# Changing a minibinder against a 5'(3')-deoxyribonucleotidase

The target is a 5'(3')-deoxyribonucleotidase from Pseudomonadota.

Target sequence: MAPKLILLDQDGVLADFEQGVRQLWQQTYEQPLPLAERRHFYLCDDMAPQYHQQLAQIYSSKGFFSSLPPMRHGIAAARRLLEAGHDVRICTSPIQAYHYCVAEKFDWVCQHLGEDWLQRIILAKDKTWVRGDILIDDKPQISGSLIPQWQHWIYDQPYNRSQTKQRRVNWAQPETWSELLQ

Starting binder: MSKLERYKLKKLKEEVLQYVESKGLDGEYPENAIFFNKLASEFGLDDEAYEEAYEFFDELMRELKRKRR

Predicted starting complex, target first:
Amino acid sequence: MAPKLILLDQDGVLADFEQGVRQLWQQTYEQPLPLAERRHFYLCDDMAPQYHQQLAQIYSSKGFFSSLPPMRHGIAAARRLLEAGHDVRICTSPIQAYHYCVAEKFDWVCQHLGEDWLQRIILAKDKTWVRGDILIDDKPQISGSLIPQWQHWIYDQPYNRSQTKQRRVNWAQPETWSELLQ
Amino acid sequence: MSKLERYKLKKLKEEVLQYVESKGLDGEYPENAIFFNKLASEFGLDDEAYEEAYEFFDELMRELKRKRR
Repeated sequence: MAPKLILLDQDGVLADFEQGVRQLWQQTYEQPLPLAERRHFYLCDDMAPQYHQQLAQIYSSKGFFSSLPPMRHGIAAARRLLEAGHDVRICTSPIQAYHYCVAEKFDWVCQHLGEDWLQRIILAKDKTWVRGDILIDDKPQISGSLIPQWQHWIYDQPYNRSQTKQRRVNWAQPETWSELLQ
Repeated sequence: MSKLERYKLKKLKEEVLQYVESKGLDGEYPENAIFFNKLASEFGLDDEAYEEAYEFFDELMRELKRKRR
């Protein structure tokens, strides 16, 4: 396969944001995250409004983003894509309460992928401004001010399974992405 | 759980306990969680072993909170 510019989202693709929320929620409030079924990309849209302030406290906490568990097989996949000759970038969006988020997203990449990956990070609120051939991202719809040049390959998550038009990727299912390693 | 996974889990629990004890009551949850998740990833635990490891870590963090109260 000819080399591609592959953009990887961080949260929900490489770093397990939802598991991090569940863990810190249980630690902080001493109860399970009150969430029955995932239907929407944003956790708050699947939670009763009474929990929204508590949720915001969780993901704006110091150490939240840097302590996220990795997605199963995600780090290995990112390394294999780079070793296959692709240009691999991490294209990630900071949250509104970004005081710790930006620095900790860099720290997470350094801890799990290594210092030489830090220069591959792209922070963007509007990913349609970012050039690439493929964007692997769990967000169901990625809109912005420009017509994107990348093809959206949707990363498999419960809240995006109604999306049937994008190519679907799951690191644990090699047939969904292994053509990129040829 | 395989014998290899049990060995990994035992070693992980020992290292986590040593780290948390070295931080004492001043150790904050996020710093301990960073260490835990990095170590769990390095050991390459399967899902079952990771869940047991996290239950151990979570209980240890709850014990620290009780001591601080």

All structures here, and all effects on binding, are computed rather than measured.

## Mutant 1

Problem: If we make Ile34→Leu + Lys65→Tyr in the starting binder, our template until bettered, do we lose predicted affinity?

Solution: Yes, it falls sharply, and no reliable complex emerges. In the template, Ile34 (helix 2) packs against target Ser66 and Ser67. Lys65 (helix 3) hydrogen-bonds to the target's Gln27 backbone and forms a salt bridge with its Glu30, which tyrosine cannot do. Either change could be responsible.

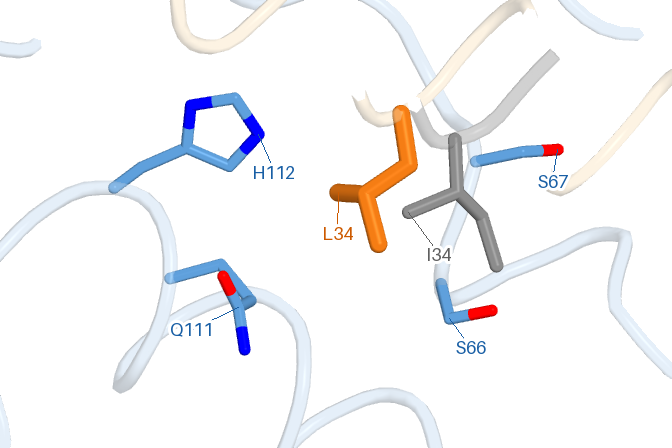
Ile34→Leu near Ser66, Ser67, Gln111 and His112, with the old side chain gray, the new one orange and target residues blue. Each close-up shows one of several predicted models, with close polar atoms joined by dashes; some don't hold up in repeat predictions, and the text doesn't count them.

## Mutant 2

Problem: Is Tyr29→Thr predicted to improve on the template?

Solution: No, it is a large step backward. Tyr29, in helix 2, rests against target Leu24 and Gln27, and this change alone leaves the binder's placement uncertain. Threonine is probably too short to replace the ring.

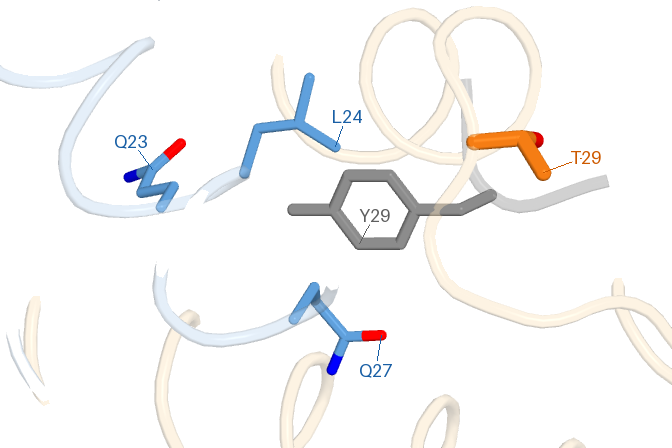
Tyr29→Thr with target Gln23, Leu24 and Gln27.

## Mutant 3

Problem: Is Asn37→Ser + Tyr54→Lys predicted to bind more strongly?

Solution: No, it appears to bind far more weakly, with no dependable pose. Asn37 (helix 2) hydrogen-bonds to the target's Ser67 backbone and touches its Pro69, while Tyr54 (helix 3) packs against target Gln23 and bonds to its backbone. Serine may fall short of Ser67, but the two effects cannot be separated.

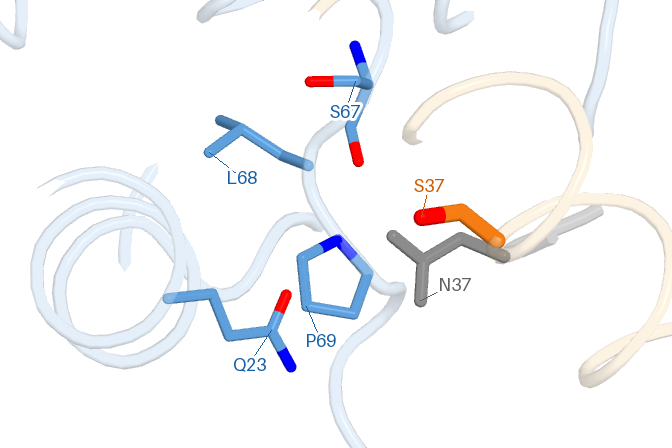
Asn37→Ser with target Ser67, Leu68 and Pro69.

## Mutant 4

Problem: True or false: relative to the template, Ile34→Arg + Tyr50→Arg favors predicted binding.

Solution: False; it strongly disfavors it, and the model finds no convincing fit. Long, charged side chains replace both Ile34, against the target's serines, and Tyr50 (helix 3), which hydrogen-bonds to target Gln23. Bulk or charge at either site may be to blame.

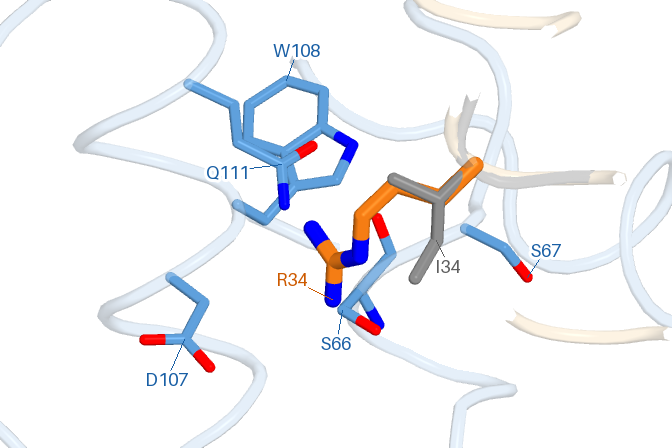
Ile34→Arg with target Ser66, Ser67, Trp108 and Gln111.

## Mutant 5

Problem: Does Pro30→Leu + Glu51→Asp lose predicted affinity?

Solution: No, it gains affinity and becomes the template. In helix 2, Pro30 meets only target Gly63, whereas leucine also reaches the hydrophobic Leu24 and Phe64. In helix 3, Glu51 merely grazes target Gln19, whereas aspartate forms a salt bridge with target Arg72. Both plausibly help. Elsewhere, binder Ser41 gains packing and a hydrogen bond with target His112, while Tyr50 loses its bond to target Gln23.

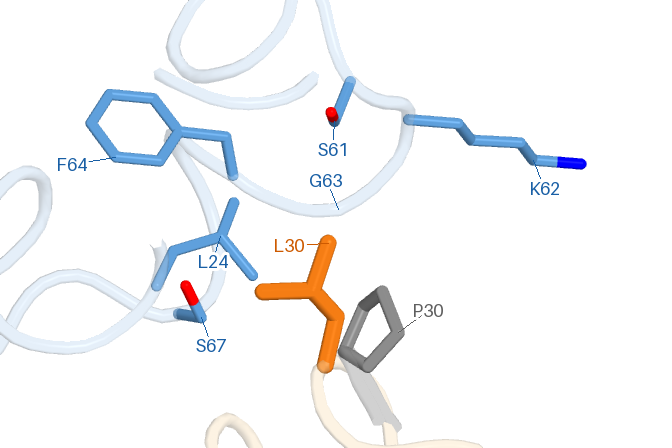
Pro30→Leu with target Leu24, Gly63 and Phe64.

## Mutant 6

Problem: In what direction, if any, does Ile34→Thr + Ser41→Thr + Tyr54→Asp move predicted binding?

Solution: Steeply downward, with no trustworthy complex. The changes disturb packing on target Ser66 and Ser67, His112, and Gln23, respectively. Threonine at 41, in helix 2, keeps a hydroxyl and looks the mildest, but none is tested alone.

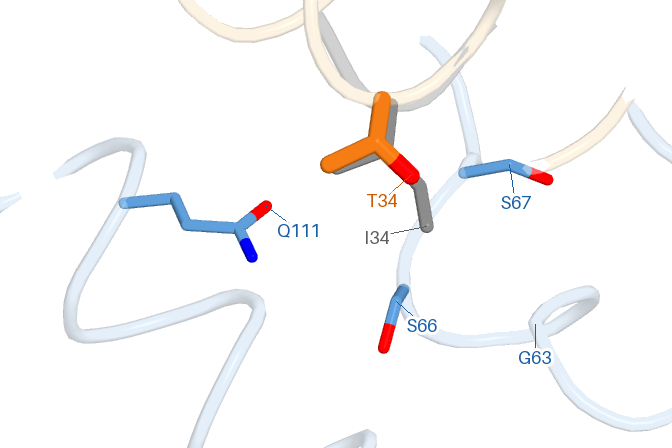
Ile34→Thr with target Gly63, Ser66 and Ser67.

## Mutant 7

Problem: If we make Leu30→Pro + Ser41→Asp, do we lose predicted affinity?

Solution: Yes, heavily, and the pose becomes unreliable. Restoring proline presumably gives up leucine's reach to target Leu24 and Phe64, while aspartate puts a charge where a neutral hydroxyl bonds to target His112. Both may contribute.

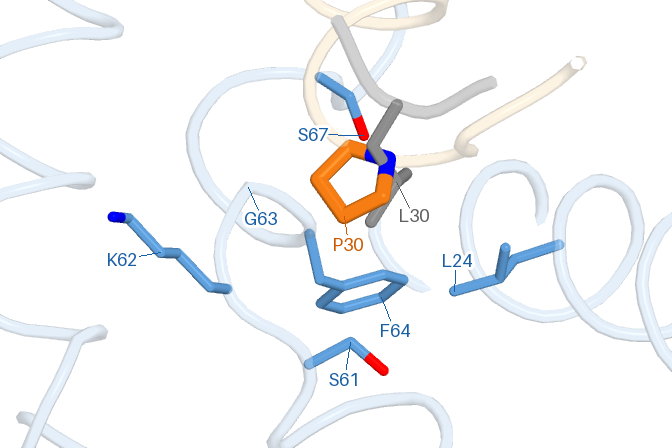
Leu30→Pro with target Leu24, Gly63 and Phe64.

## Mutant 8

Problem: Is Tyr29→His + Ile34→Leu + Asp47→Gln predicted to improve on the template?

Solution: No, it is a major setback, with no well-defined placement. Asp47 (helix 3) forms a salt bridge with target Arg72, which neutral glutamine cannot keep. Packing on target Leu24 and the serines is altered too, so the cause stays open.

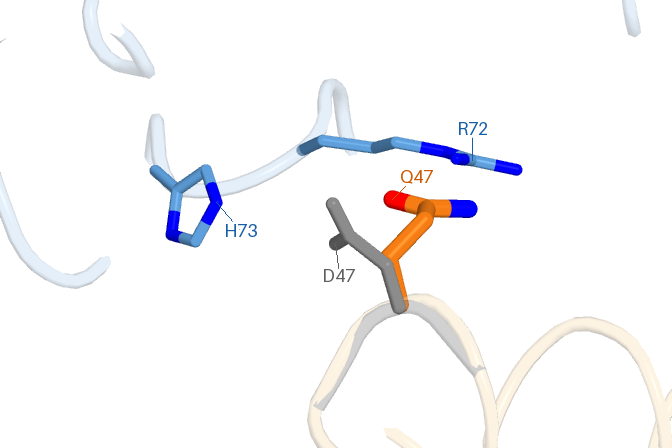
Asp47→Gln with target Arg72 and His73.

## Mutant 9

Problem: Is Ala33→Arg + Tyr54→Thr predicted to bind more strongly?

Solution: Yes, it appears to, and both changes carry forward. Ala33 (helix 2) only brushes target Ser67, whereas the long arginine packs against both Ser67 and Gln23. Thr54 makes no lasting contact, so arginine may be taking over tyrosine's role at Gln23. The gain comes although Leu30 stops packing on target Phe64, and Asp47 on target Arg72.

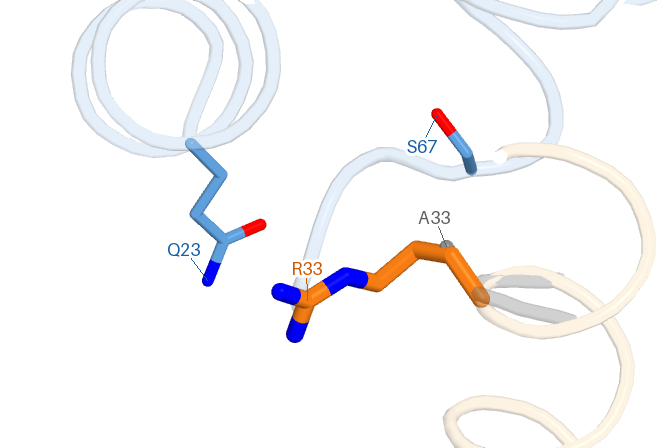
Ala33→Arg with target Gln23 and Ser67.

## Mutant 10

Problem: True or false: relative to the template, Tyr29→Ile + Ser41→Leu favors predicted binding.

Solution: False; it greatly disfavors it, leaving no credible complex. Isoleucine is hydrophobic but lacks the flat ring that lies on target Leu24 and Gln27, and leucine has no hydroxyl for target His112. Either loss might suffice.

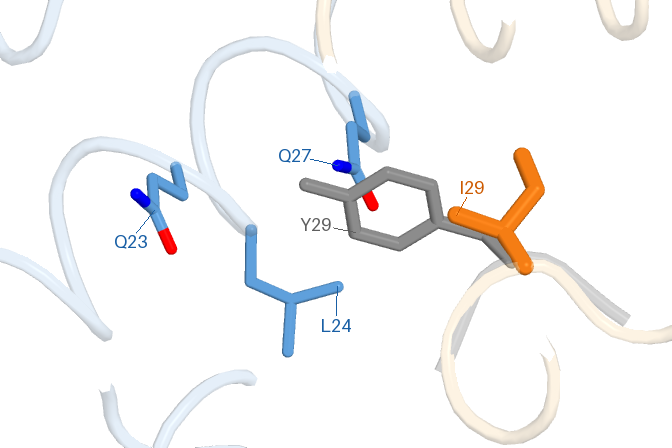
Tyr29→Ile with target Gln23, Leu24 and Gln27.

## Mutant 11

Problem: Does Arg33→Gln + Asp51→Leu + Met61→Ile lose predicted affinity?

Solution: Yes, a great deal, and the binding mode is uncertain. Glutamine has less reach toward target Gln23 and Ser67, and leucine cannot form the salt bridge with target Arg72. Met61 (helix 3) only skims target Gln27, making it a less obvious suspect.

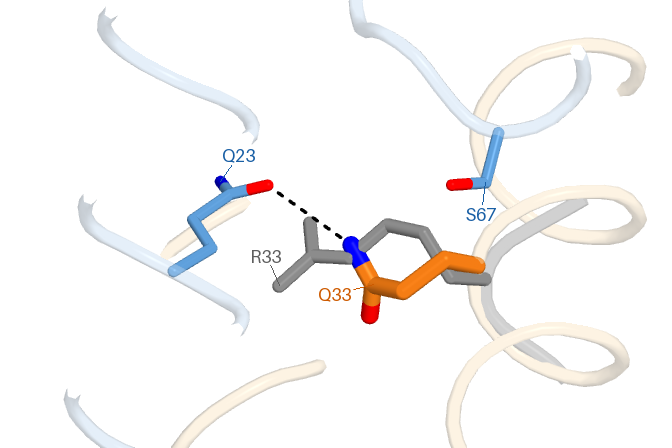
Arg33→Gln with target Gln23 and Ser67.

## Mutant 12

Problem: In what direction, if any, does Tyr29→His + Tyr50→Ser move predicted binding?

Solution: Far downward, without a reliable pose. Tyr50 now has only glancing contact with target Pro69, Pro70 and Arg72. Suspicion therefore leans toward histidine, a smaller, more polar ring to set against target Leu24.

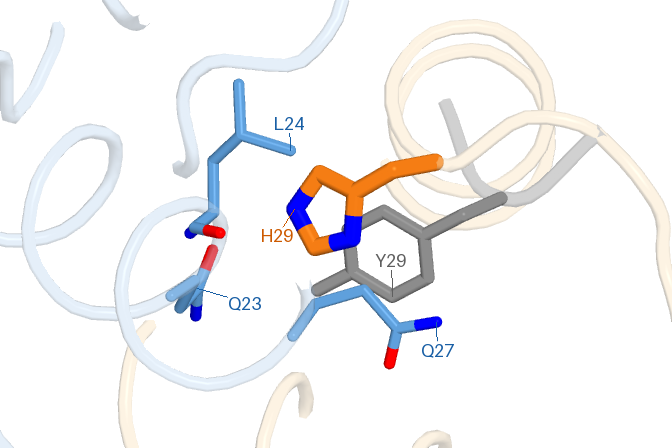
Tyr29→His with target Gln23, Leu24 and Gln27.

## Mutant 13

Problem: If we make Glu5→Gln + Lys38→Arg + Ser41→Thr, do we lose predicted affinity?

Solution: No, we gain it, and this is the new template. Position 5 (helix 1) has no stable target contact either way. Arg38 (helix 2) packs on target Gln111, which lysine hardly reaches. Thr41 keeps the hydrogen bond to target His112 and adds packing there, probably through its methyl group, so it is unlikely to explain mutant 6 by itself. Elsewhere, Arg33 gains a hydrogen bond to target Gln23, Ile34 meets target Gly63, and Asp47 packs on target Arg72 again. No single change can claim the gain.

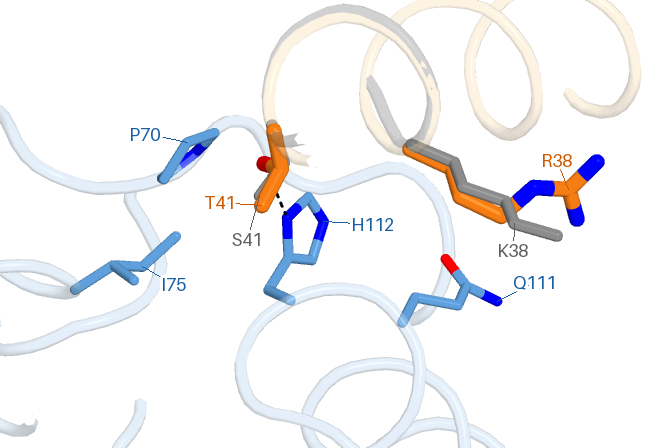
Ser41→Thr + Lys38→Arg with target Ile75, Gln111 and His112.

## Mutant 14

Problem: Is Tyr29→Ser + Leu30→Tyr predicted to improve on the template?

Solution: No, it is much worse, with no convincing complex. Both positions pack on target Leu24. Serine removes the ring at 29, as threonine does in mutant 2, and tyrosine at 30 may be too bulky beside target Gly63.

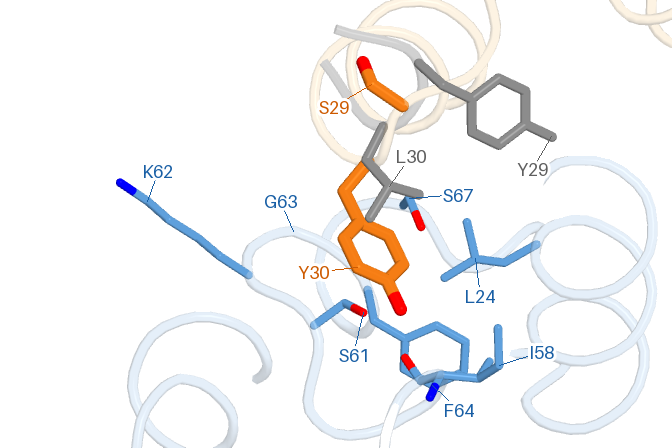
Tyr29→Ser + Leu30→Tyr with target Leu24, Gly63 and Phe64.

## Mutant 15

Problem: Is Ile34→Ala predicted to bind more strongly?

Solution: Yes, it appears to, and it becomes the template. Isoleucine touches target Gly63, Ser66 and Ser67, and alanine only Ser67. Yet Leu30 now adds packing on target Phe64 and Ser67, and Asn37 on target Pro70. A small side chain probably lets helix 2 settle closer. That fits the losses with leucine, arginine and threonine here, though each comes with other changes.

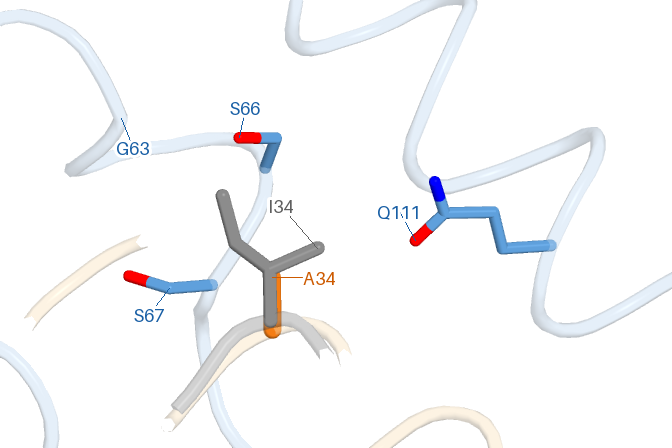
Ile34→Ala with target Gly63, Ser66 and Ser67.

## Mutant 16

Problem: True or false: relative to the template, Tyr29→Phe + Leu64→Val favors predicted binding.

Solution: False; it disfavors it, though less severely than the other Tyr29 mutants. Phenylalanine still packs on target Leu24 and Gln27, and binder position 64 (helix 3) makes no persistent contact before or after. The contacts do not explain the loss, which could reflect the missing hydroxyl or valine's poorer fit in a helix.

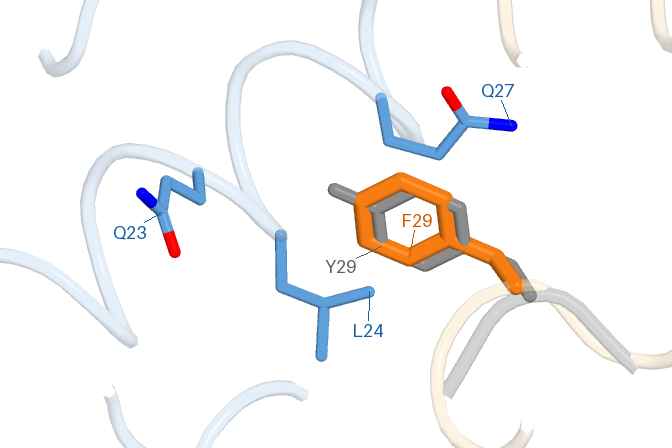
Tyr29→Phe with target Gln23, Leu24 and Gln27.

## What this target wants

The best design is mutant 15, which also carries the changes from mutants 5, 9 and 13. Its interface is confidently modelled, and it is predicted to bind far better than the starting binder.

Final binder: MSKLQRYKLKKLKEEVLQYVESKGLDGEYLENRAFFNRLATEFGLDDEAYDEATEFFDELMRELKRKRR

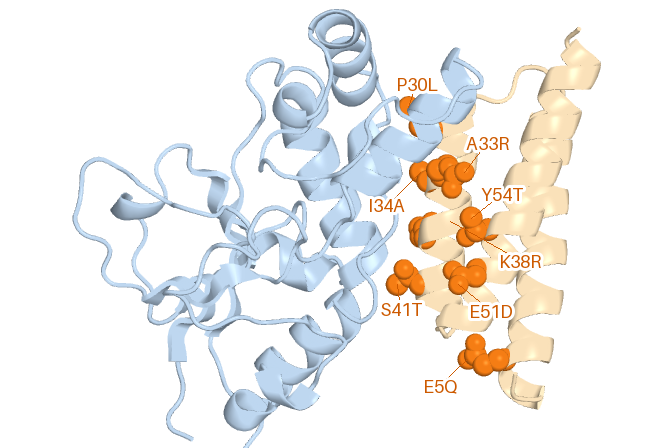
The whole final complex, with the target pale blue, the binder pale orange and side chains that differ from the start as orange spheres.

Helix 2 carries most of the interface. The predictions favor Tyr29 and Leu30 against target Leu24, with the leucine also reaching Phe64, and a small Ala34 against target Ser67. Around them, they favor a long Arg33 bonding to target Gln23, Asn37 bonding to the target's Ser67 backbone, Arg38 on target Gln111, and Thr41, whose hydroxyl and methyl suit target His112 and Ile75. Helix 3 supplies complementary charges: Asp47 and Asp51 for target Arg72, and Lys65 for target Glu30.

The predictions argue against replacing Tyr29, enlarging position 34, dropping the hydroxyl at 41 or removing those salt bridges. Only Tyr29→Thr and Ile34→Ala are tested alone, so the other preferences are inferences from combined changes.